The target was an EscG/YscG/SsaH family protein from Enterobacteriaceae, a co-chaperone for the needle protein of a type III secretion system. Its binding site was largely helical and mixed hydrophobic side chains with polar and charged ones.

Target sequence: MVNDVSANKILVWAAVAAANHKLPKYAESILNVLPQIIPDKKDIAHLEFIILYGLNRKNDAVKALEDFMDDETSQLLCSLVHENNRSWTLMF

The starting design was a helical minibinder of 91 residues: SEMVVLKLAAAGIVIVKDPNMSSEKKVRVLGVIIRAMKKFVDEDDAEALRSFISILEDVLAEVDEDDELVRRAIKREIAEAKRLLEKVEAS

In silico complex, binder last:
């Protein structure tokens, strides 16, 4: 059995869809179950950021990453909040 | 590495659906996101390339049918990834 990779994709896509369609209770329910399915705390934090950003809760999204700011992916995600004519090329 | 690509793809979907972002800005931000994905895709691994193509197709499916600028940008990335896959499978 694959390590629930297909289940993880379905869960992530559902959470993003809920956030993008402004269904915060649905998105929050998915966020609450992430720790039970995804073992890596950094992965959980990144997904929380993405979903909260989609809900337009940008301050909460940045706060979700506060313990992981030494990570390149976390830095990329946080730049979405501060992205207003900034050069992303220098980051990548 | 598959989870990293999946997370970045989720960010891409949030970006293409952002009603307050112009199509031109979406293309620039997607370019950065997709370039970041490519760092974690083994271009010598056919299965990794197939998975990457499938993920890009999922992102494309979320783009408004009328947003030709964003759709064209993602299709270009898919075509490049398919070209790489063809090279790997020929060797």
């Amino acid at each position: 059995m694959v390590n629930d990779v297909s289940a993880n994709k379905i869960l992530v896509w559902a959470a993003v869809a809920a956030a993008n369609h402004k269904l915060p209770k649905y998105a929050e329910s998915i966020l609450n179950v992430l720790p039970q399915i995804i073992p890596d705390k950094k992965d959980i934090a990144h997904l929380e950021f993405i979903i909260l950003y989609g809900l337009n809760r940008k301050n909460d999204a940045v706060k979700a990453l506060e313990d992981f700011m030494d990570d390149e992916t976390s830095q990329l995600l946080c730049s979405l909040v501060h992205e207003n004519n900034r050069s992303w090329t220098l980051m990548f | 590495s598959e989870m990293v690509v999946l997370k970045l793809a989720a960010a891409g979907i949030v970006i293409v659906k952002d009603p307050n972002m112009s199509s031109e800005k979406k293309v620039r931000v997607l370019g950065v996101i997709i370039r970041a994905m490519k760092k974690f895709v083994d271009e010598d691994d056919a299965e990794a390339l197939r998975s990457f193509i499938s993920i890009l197709e999922d992102v494309l499916a979320e783009v408004d049918e009328d947003d030709e600028l964003v759709r064209r940008a993602i299709k270009r990335e898919i075509a490049e990834a398919k070209r790489l896959l063809e090279k790997v499978e020929a060797s």

All structures and binding outcomes described here were predicted by computation, and none was measured. Each trial mutated the running best, initially the starting design.

## Trial 1: V14I

Binder V14, in helix 1, rested against target Y53 and G54. According to the prediction, V14I made the binder no better or worse at holding the target. Isoleucine kept both contacts, suggesting that its extra methyl group fitted but added little. The mutation was not kept.

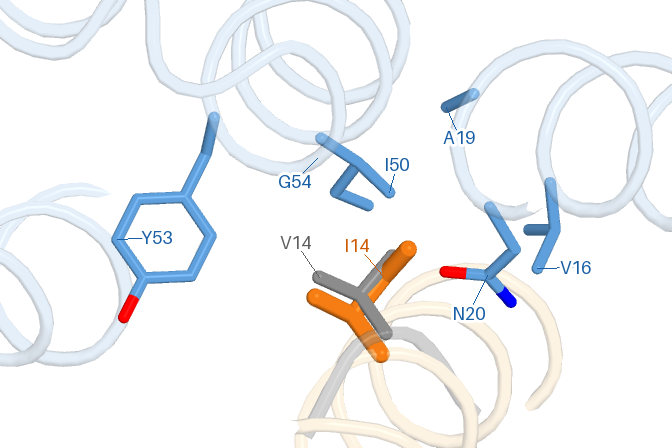
V14I near target I50, Y53 and G54, with the old side chain gray, the new one orange and target residues blue. Here and below, any dashes link polar atoms that lie close in one sampled model; the text counts only contacts that most of the models share.

## Trial 2: K7F

Binder K7, in helix 1, lay against target D43, H46 and L47, forming a salt bridge to D43 and a hydrogen bond to H46. The predicted effect of K7F was to reduce binding greatly. No reliable bound structure emerged, but phenylalanine could have supplied neither polar bond.

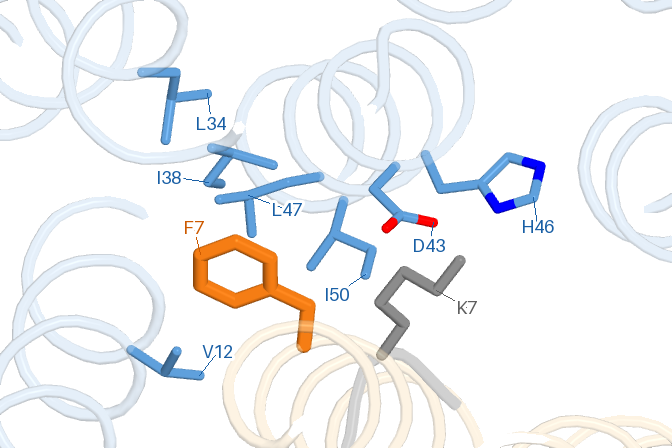
K7F beside target D43, H46 and L47.

## Trial 3: A10F

A10F placed a ring in helix 1 where the binder's alanine had touched target I50. All told, the variant was predicted to bind more weakly. The complex could not be modelled with confidence, so crowding by the ring was only a plausible explanation.

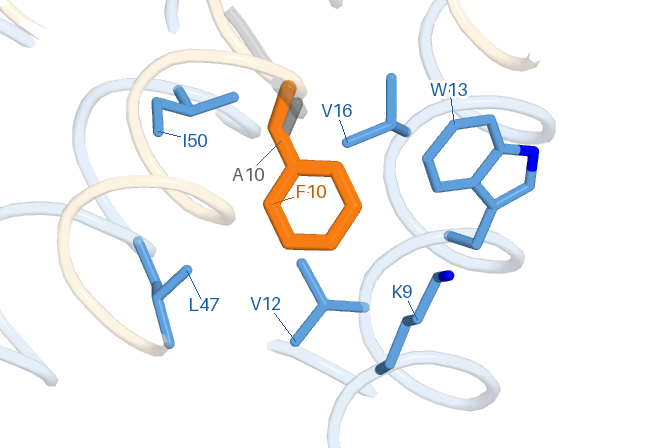
A10F among target V12, W13, V16 and I50.

## Trial 4: L84V

Binder L84, in helix 4, made no lasting contact with the target. In the prediction, L84V left the binder's hold about the same. Valine likewise stayed clear of the interface, which probably explained the result, and it was not retained.

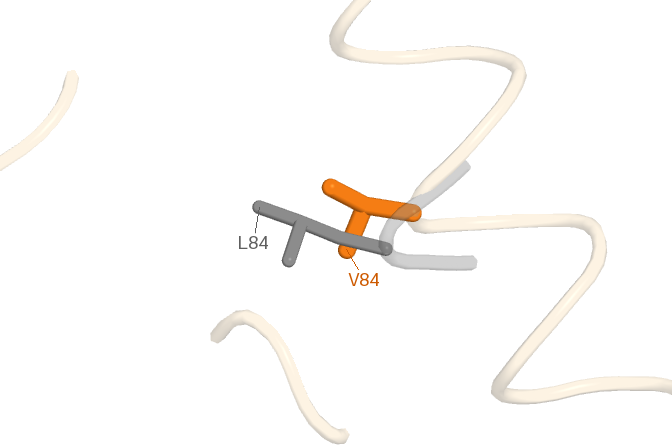
L84V, with no target residue near enough to be drawn.

## Trial 5: M3I and V14L

In helix 1, binder M3 touched target N8 and D43, while binder V14 met target Y53 and G54. Relative to the running best, M3I with V14L reduced computed binding.

Both new residues kept those partners, and the leucine also reached target I50. However, binder A11 lost target I50, and binder E2 exchanged its contact with target V5 for a hydrogen bond to target S6. The altered branching may have shifted the helix, although neither mutation could be blamed alone.

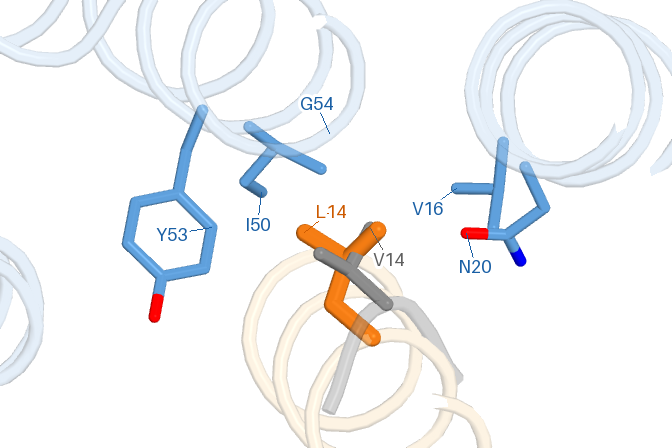
V14L near target I50, Y53 and G54.

## Trial 6: M3Y

M3Y replaced the binder methionine lying against target N8 and D43. Overall, this variant was expected to bind more weakly. It gave no dependable model of the complex; perhaps a rigid ring fitted less easily than a flexible chain.

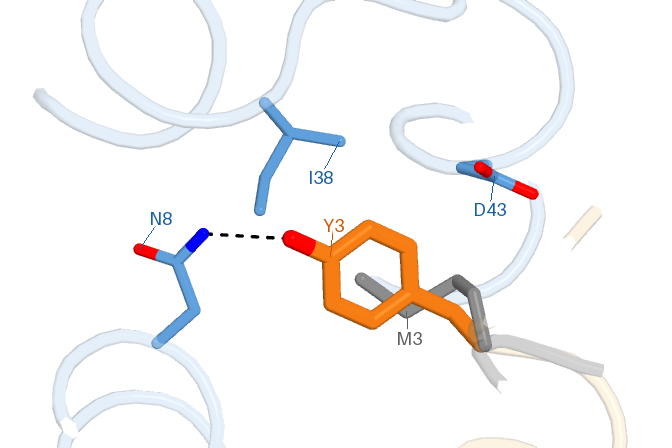
M3Y beside target N8, I38 and D43.

## Trial 7: A10W

A10W exchanged the binder alanine next to target I50 for tryptophan. According to the prediction, this made the binder far worse at holding the target. Its placement was uncertain, but a greater penalty than with phenylalanine was consistent with limited room.

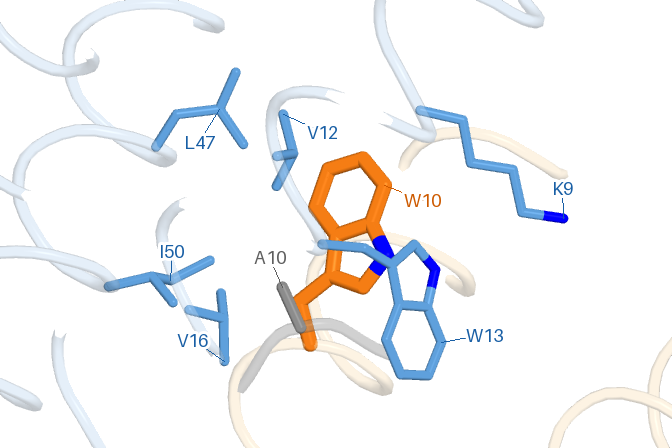
A10W among target V12, W13, V16 and I50.

## Trial 8: K7A

K7A shortened the binder lysine that bonded to target D43 and H46 and touched target L47. The computed effect was a large reduction in binding. No trustworthy bound arrangement was found. Alanine, like phenylalanine, lacked a polar side chain, so the missing bonds probably mattered in this design.

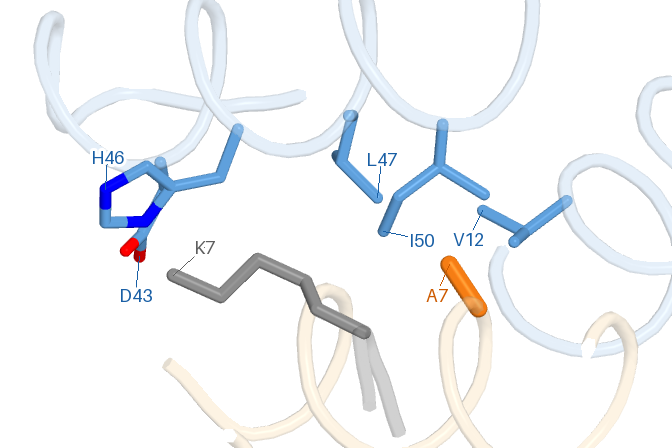
K7A beside target D43, H46 and L47.

## Trial 9: I13M

Binder I13, in helix 1, sat against target W13 and V16. All told, the I13M variant was predicted to bind far more strongly, and it became the running best.

Methionine kept both contacts, and its backbone formed a hydrogen bond to target N20. Binder V14 gained target I50, binder I15 gained target Y53, and binder D18 formed a salt bridge with target K58. An unbranched, flexible side chain may have let this whole stretch settle more closely.

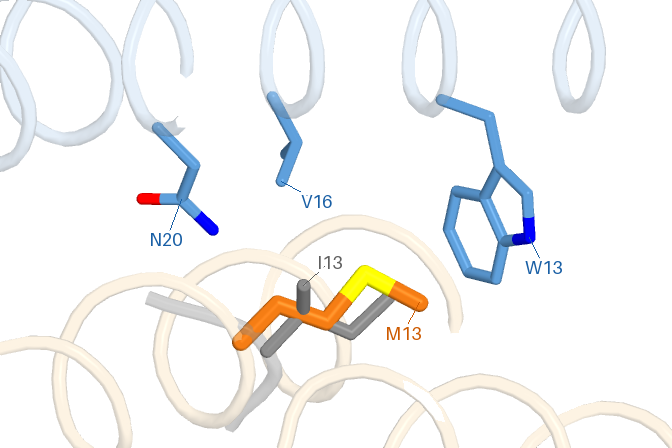
I13M with target W13, V16 and N20.

## Trial 10: M21F

Binder M21, in a loop, only grazed target Y53 and N84. By the prediction, M21F made the binder neither better nor worse at holding the target. The ring leaned on target E83 and N84, polar residues that probably offered little hydrophobic burial. It was not carried forward.

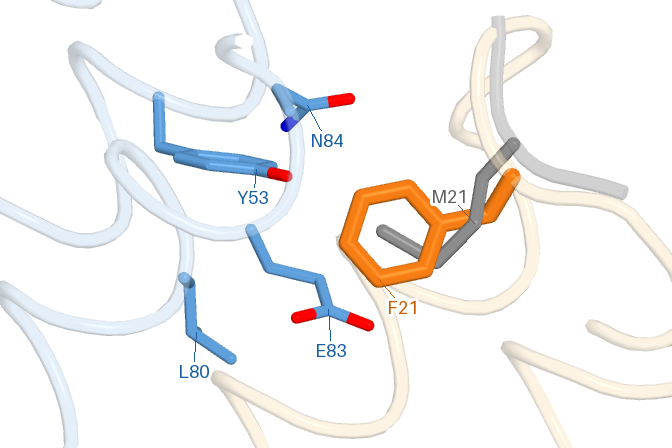
M21F near target Y53, L80, E83 and N84.

## Trial 11: K7S and V14M

K7S removed the binder lysine bonded to target D43 and H46, while V14M replaced the valine against target I50, Y53 and G54. The pair did essentially nothing to predicted binding and was not kept.

Serine made only glancing contacts, whereas methionine added target V16 and N20. Binder E2, M3 and V4 gained contacts, while binder M13, I15 and D18 lost some. Gains may have balanced losses, or serine may have been tolerated in itself. In this setting, at least, the lysine appeared replaceable.

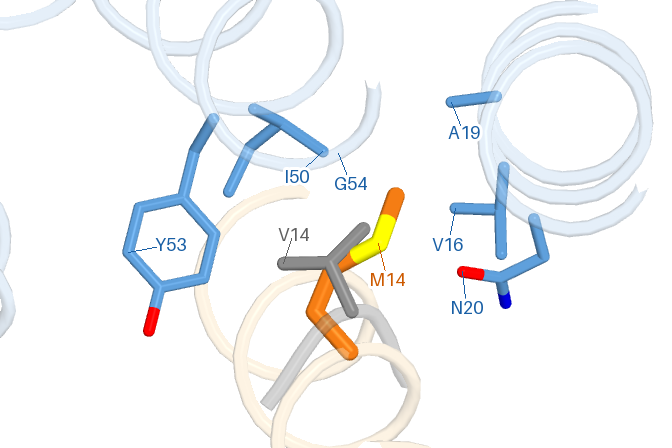
V14M among target V16, N20, I50, Y53 and G54.

## Trial 12: A9V and K17E

In helix 1, binder A9 touched target W13 and binder K17 touched target N20. Taken together, A9V and K17E gave far weaker modelled binding.

Both contacts survived, and glutamate added a hydrogen bond to target N20. Despite small gains elsewhere, binder L6 lost target W13, binder M3 lost target N8, and binder D18 lost its salt bridge. Bulk beside the tryptophan, the charge reversal or both could have been responsible.

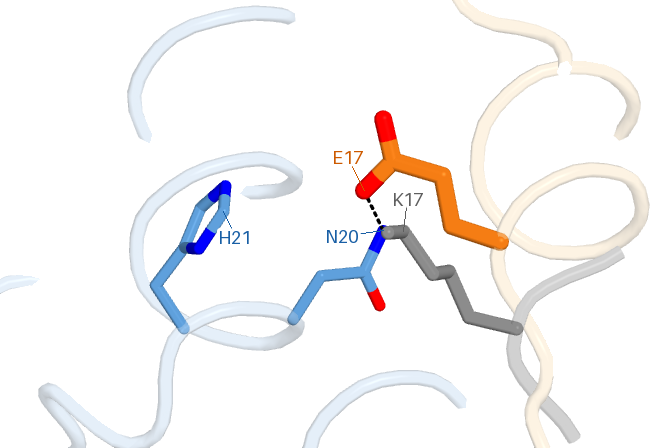
K17E beside target N20 and H21.

## Trial 13: A10Q

A10Q put glutamine in place of the binder alanine that had touched target I50 in the starting design. According to the prediction, the binder became far worse at holding the target. No convincing complex was obtained. Since a flexible polar chain and both rings had fared poorly, size was the likely common problem.

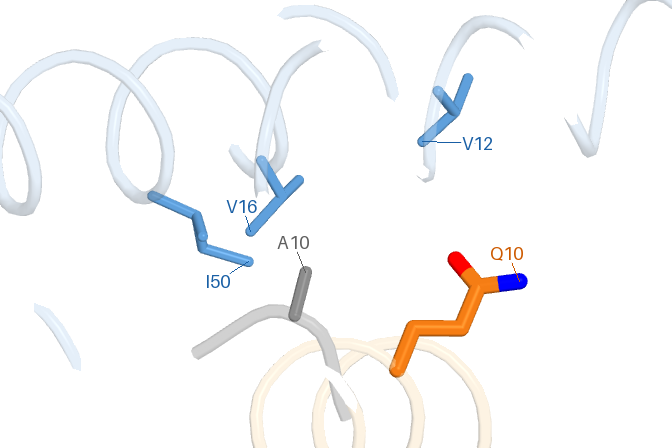
A10Q near target V12, V16 and I50.

## Trial 14: M13S

Binder M13 contacted target W13 and V16, with a backbone hydrogen bond to target N20. Relative to the running best, M13S reduced predicted binding. Serine kept the bond and the tryptophan contact but lost target V16, while binder A9, I55 and D58 lost interactions with target W13. It was probably too small and polar for this hydrophobic patch.

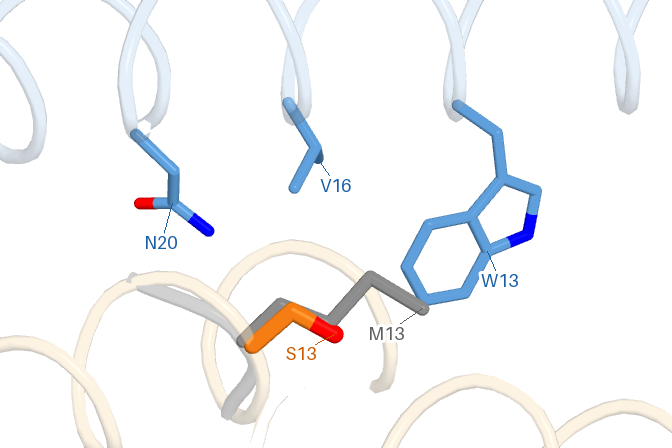
M13S with target W13, V16 and N20.

## Trial 15: E2H and M13W

Binder E2, early in helix 1, brushed target N8, and binder M13 lay against target W13 and V16. All told, the variant with E2H and M13W was predicted to bind far more weakly.

Histidine met target V5 and tryptophan added target A17, but the contacts with target I50, Y53 and K58 that had arrived with I13M disappeared. The large ring may have propped the helix away, though its effect was not separated from that of E2H.

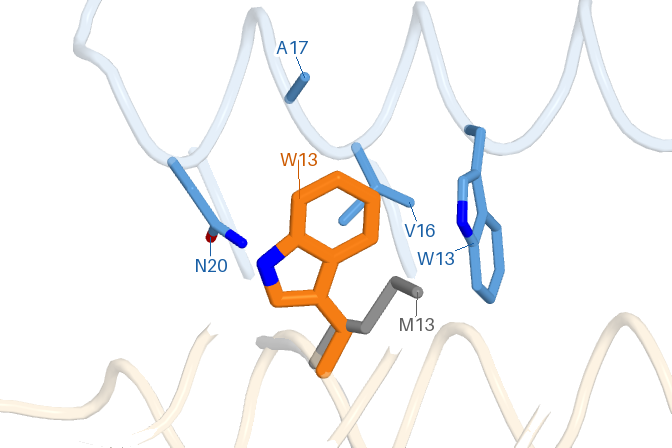
M13W with target W13, V16, A17 and N20.

## Trial 16: E2D and L8I

In helix 1, binder E2 and L8 lightly touched target N8 and T73, respectively. In the prediction, E2D with L8I made the binder worse at holding the target.

Aspartate grazed target V5, and isoleucine had no stable partner. Binder A9 and I55 lost target W13, and binder K25 lost its hydrogen bond to the backbone of target E83. The sparse contacts at the mutated positions did not explain these losses.

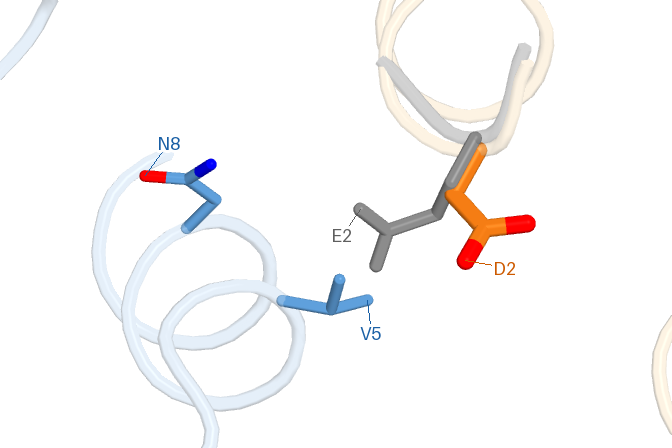
E2D near target V5 and N8.

## Trial 17: A9G

A9G removed the binder methyl group that rested on target W13. Its effect was to improve computed binding, and it joined I13M in the running best.

Glycine scarcely touched the tryptophan, but binder L8 gained target L76, binder V14 gained target V16, and binder E62 formed a hydrogen bond to target H21. Glycine usually destabilizes a helix, yet here the extra room may have allowed a closer fit.

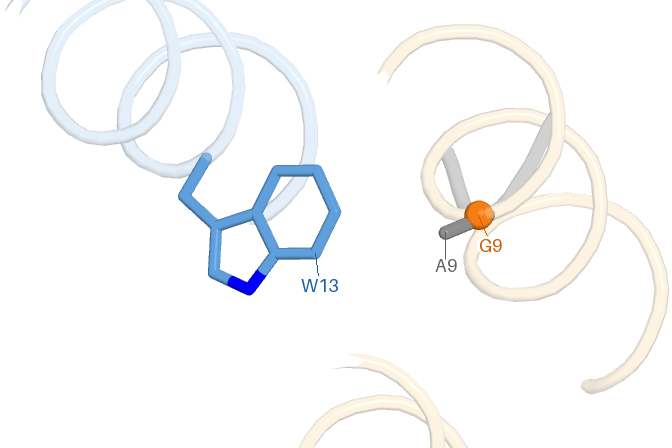
A9G beside target W13.

## Trial 18: V14I and I33F

Binder V14 now touched target V16, I50, Y53 and G54, while binder I33, in helix 2, only just reached target L76 and L80. Overall, the variant with V14I and I33F was predicted to bind more strongly, and both mutations were kept.

Phenylalanine settled against target L76, L77 and L80, and isoleucine retained the valine's partners except target I50. Binder L8, I15 and D18 each lost an interaction. Covering the leucine patch was the likelier benefit, since V14I alone had been neutral, although in an earlier design.

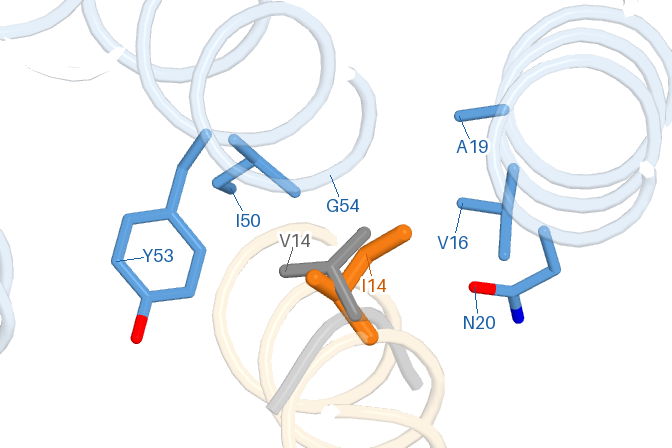
V14I among target V16, I50, Y53 and G54.

## Trial 19: V32I

Binder V32, in helix 2, skimmed target L76. According to the prediction, V32I left the binder's hold essentially unchanged. Isoleucine made the same marginal contact, apparently burying little more surface, and was not kept.

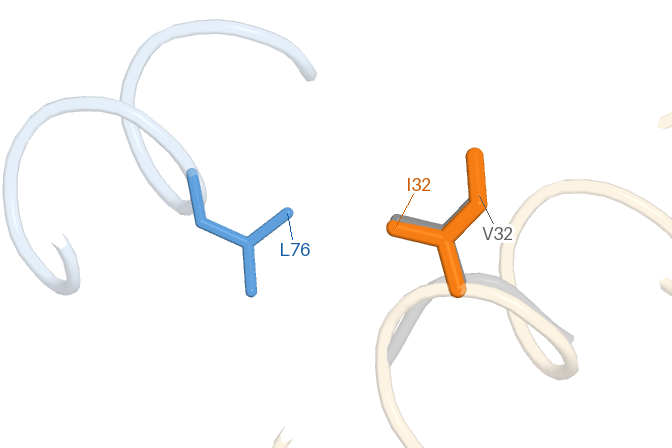
V32I near target L76.

## The overall best

The best design carried A9G, I13M, V14I and I33F. Its predicted binding was far better than that of the start, and its interface was modelled with confidence.

Final sequence: SEMVVLKLGAAGMIIVKDPNMSSEKKVRVLGVFIRAMKKFVDEDDAEALRSFISILEDVLAEVDEDDELVRRAIKREIAEAKRLLEKVEAS

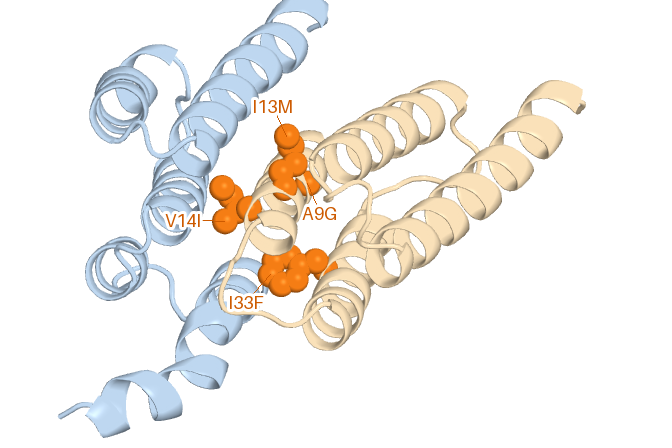
The whole final complex, with the target pale blue, the binder pale orange and side chains that differ from the start as orange spheres.

## What the predictions favored

Binder helix 1 carried most of the interface. The predictions favored flexible, hydrophobic methionine at position 13, against target W13 and V16, with very small residues nearby: glycine at 9 and alanine at 10. Position 14 accepted valine or isoleucine against target Y53 and G54. Methionine suited position 3, and lysine at 7 complemented target D43 and H46, although serine was tolerated there alongside V14M.

The neighboring helices widened the interface. Binder F33 covered the target's leucine patch with an aromatic ring. In helix 3, which was never mutated, binder I55 and D58 met target W13, binder S54 and D58 bonded to target K9, and binder E62 bonded to target N20.

The predictions disfavored larger residues at binder position 10, nonpolar replacements at 7, tyrosine at 3 and serine at 13. Tryptophan at 13, valine at 9 and glutamate at 17 also warranted caution, though each was tried only with a second mutation.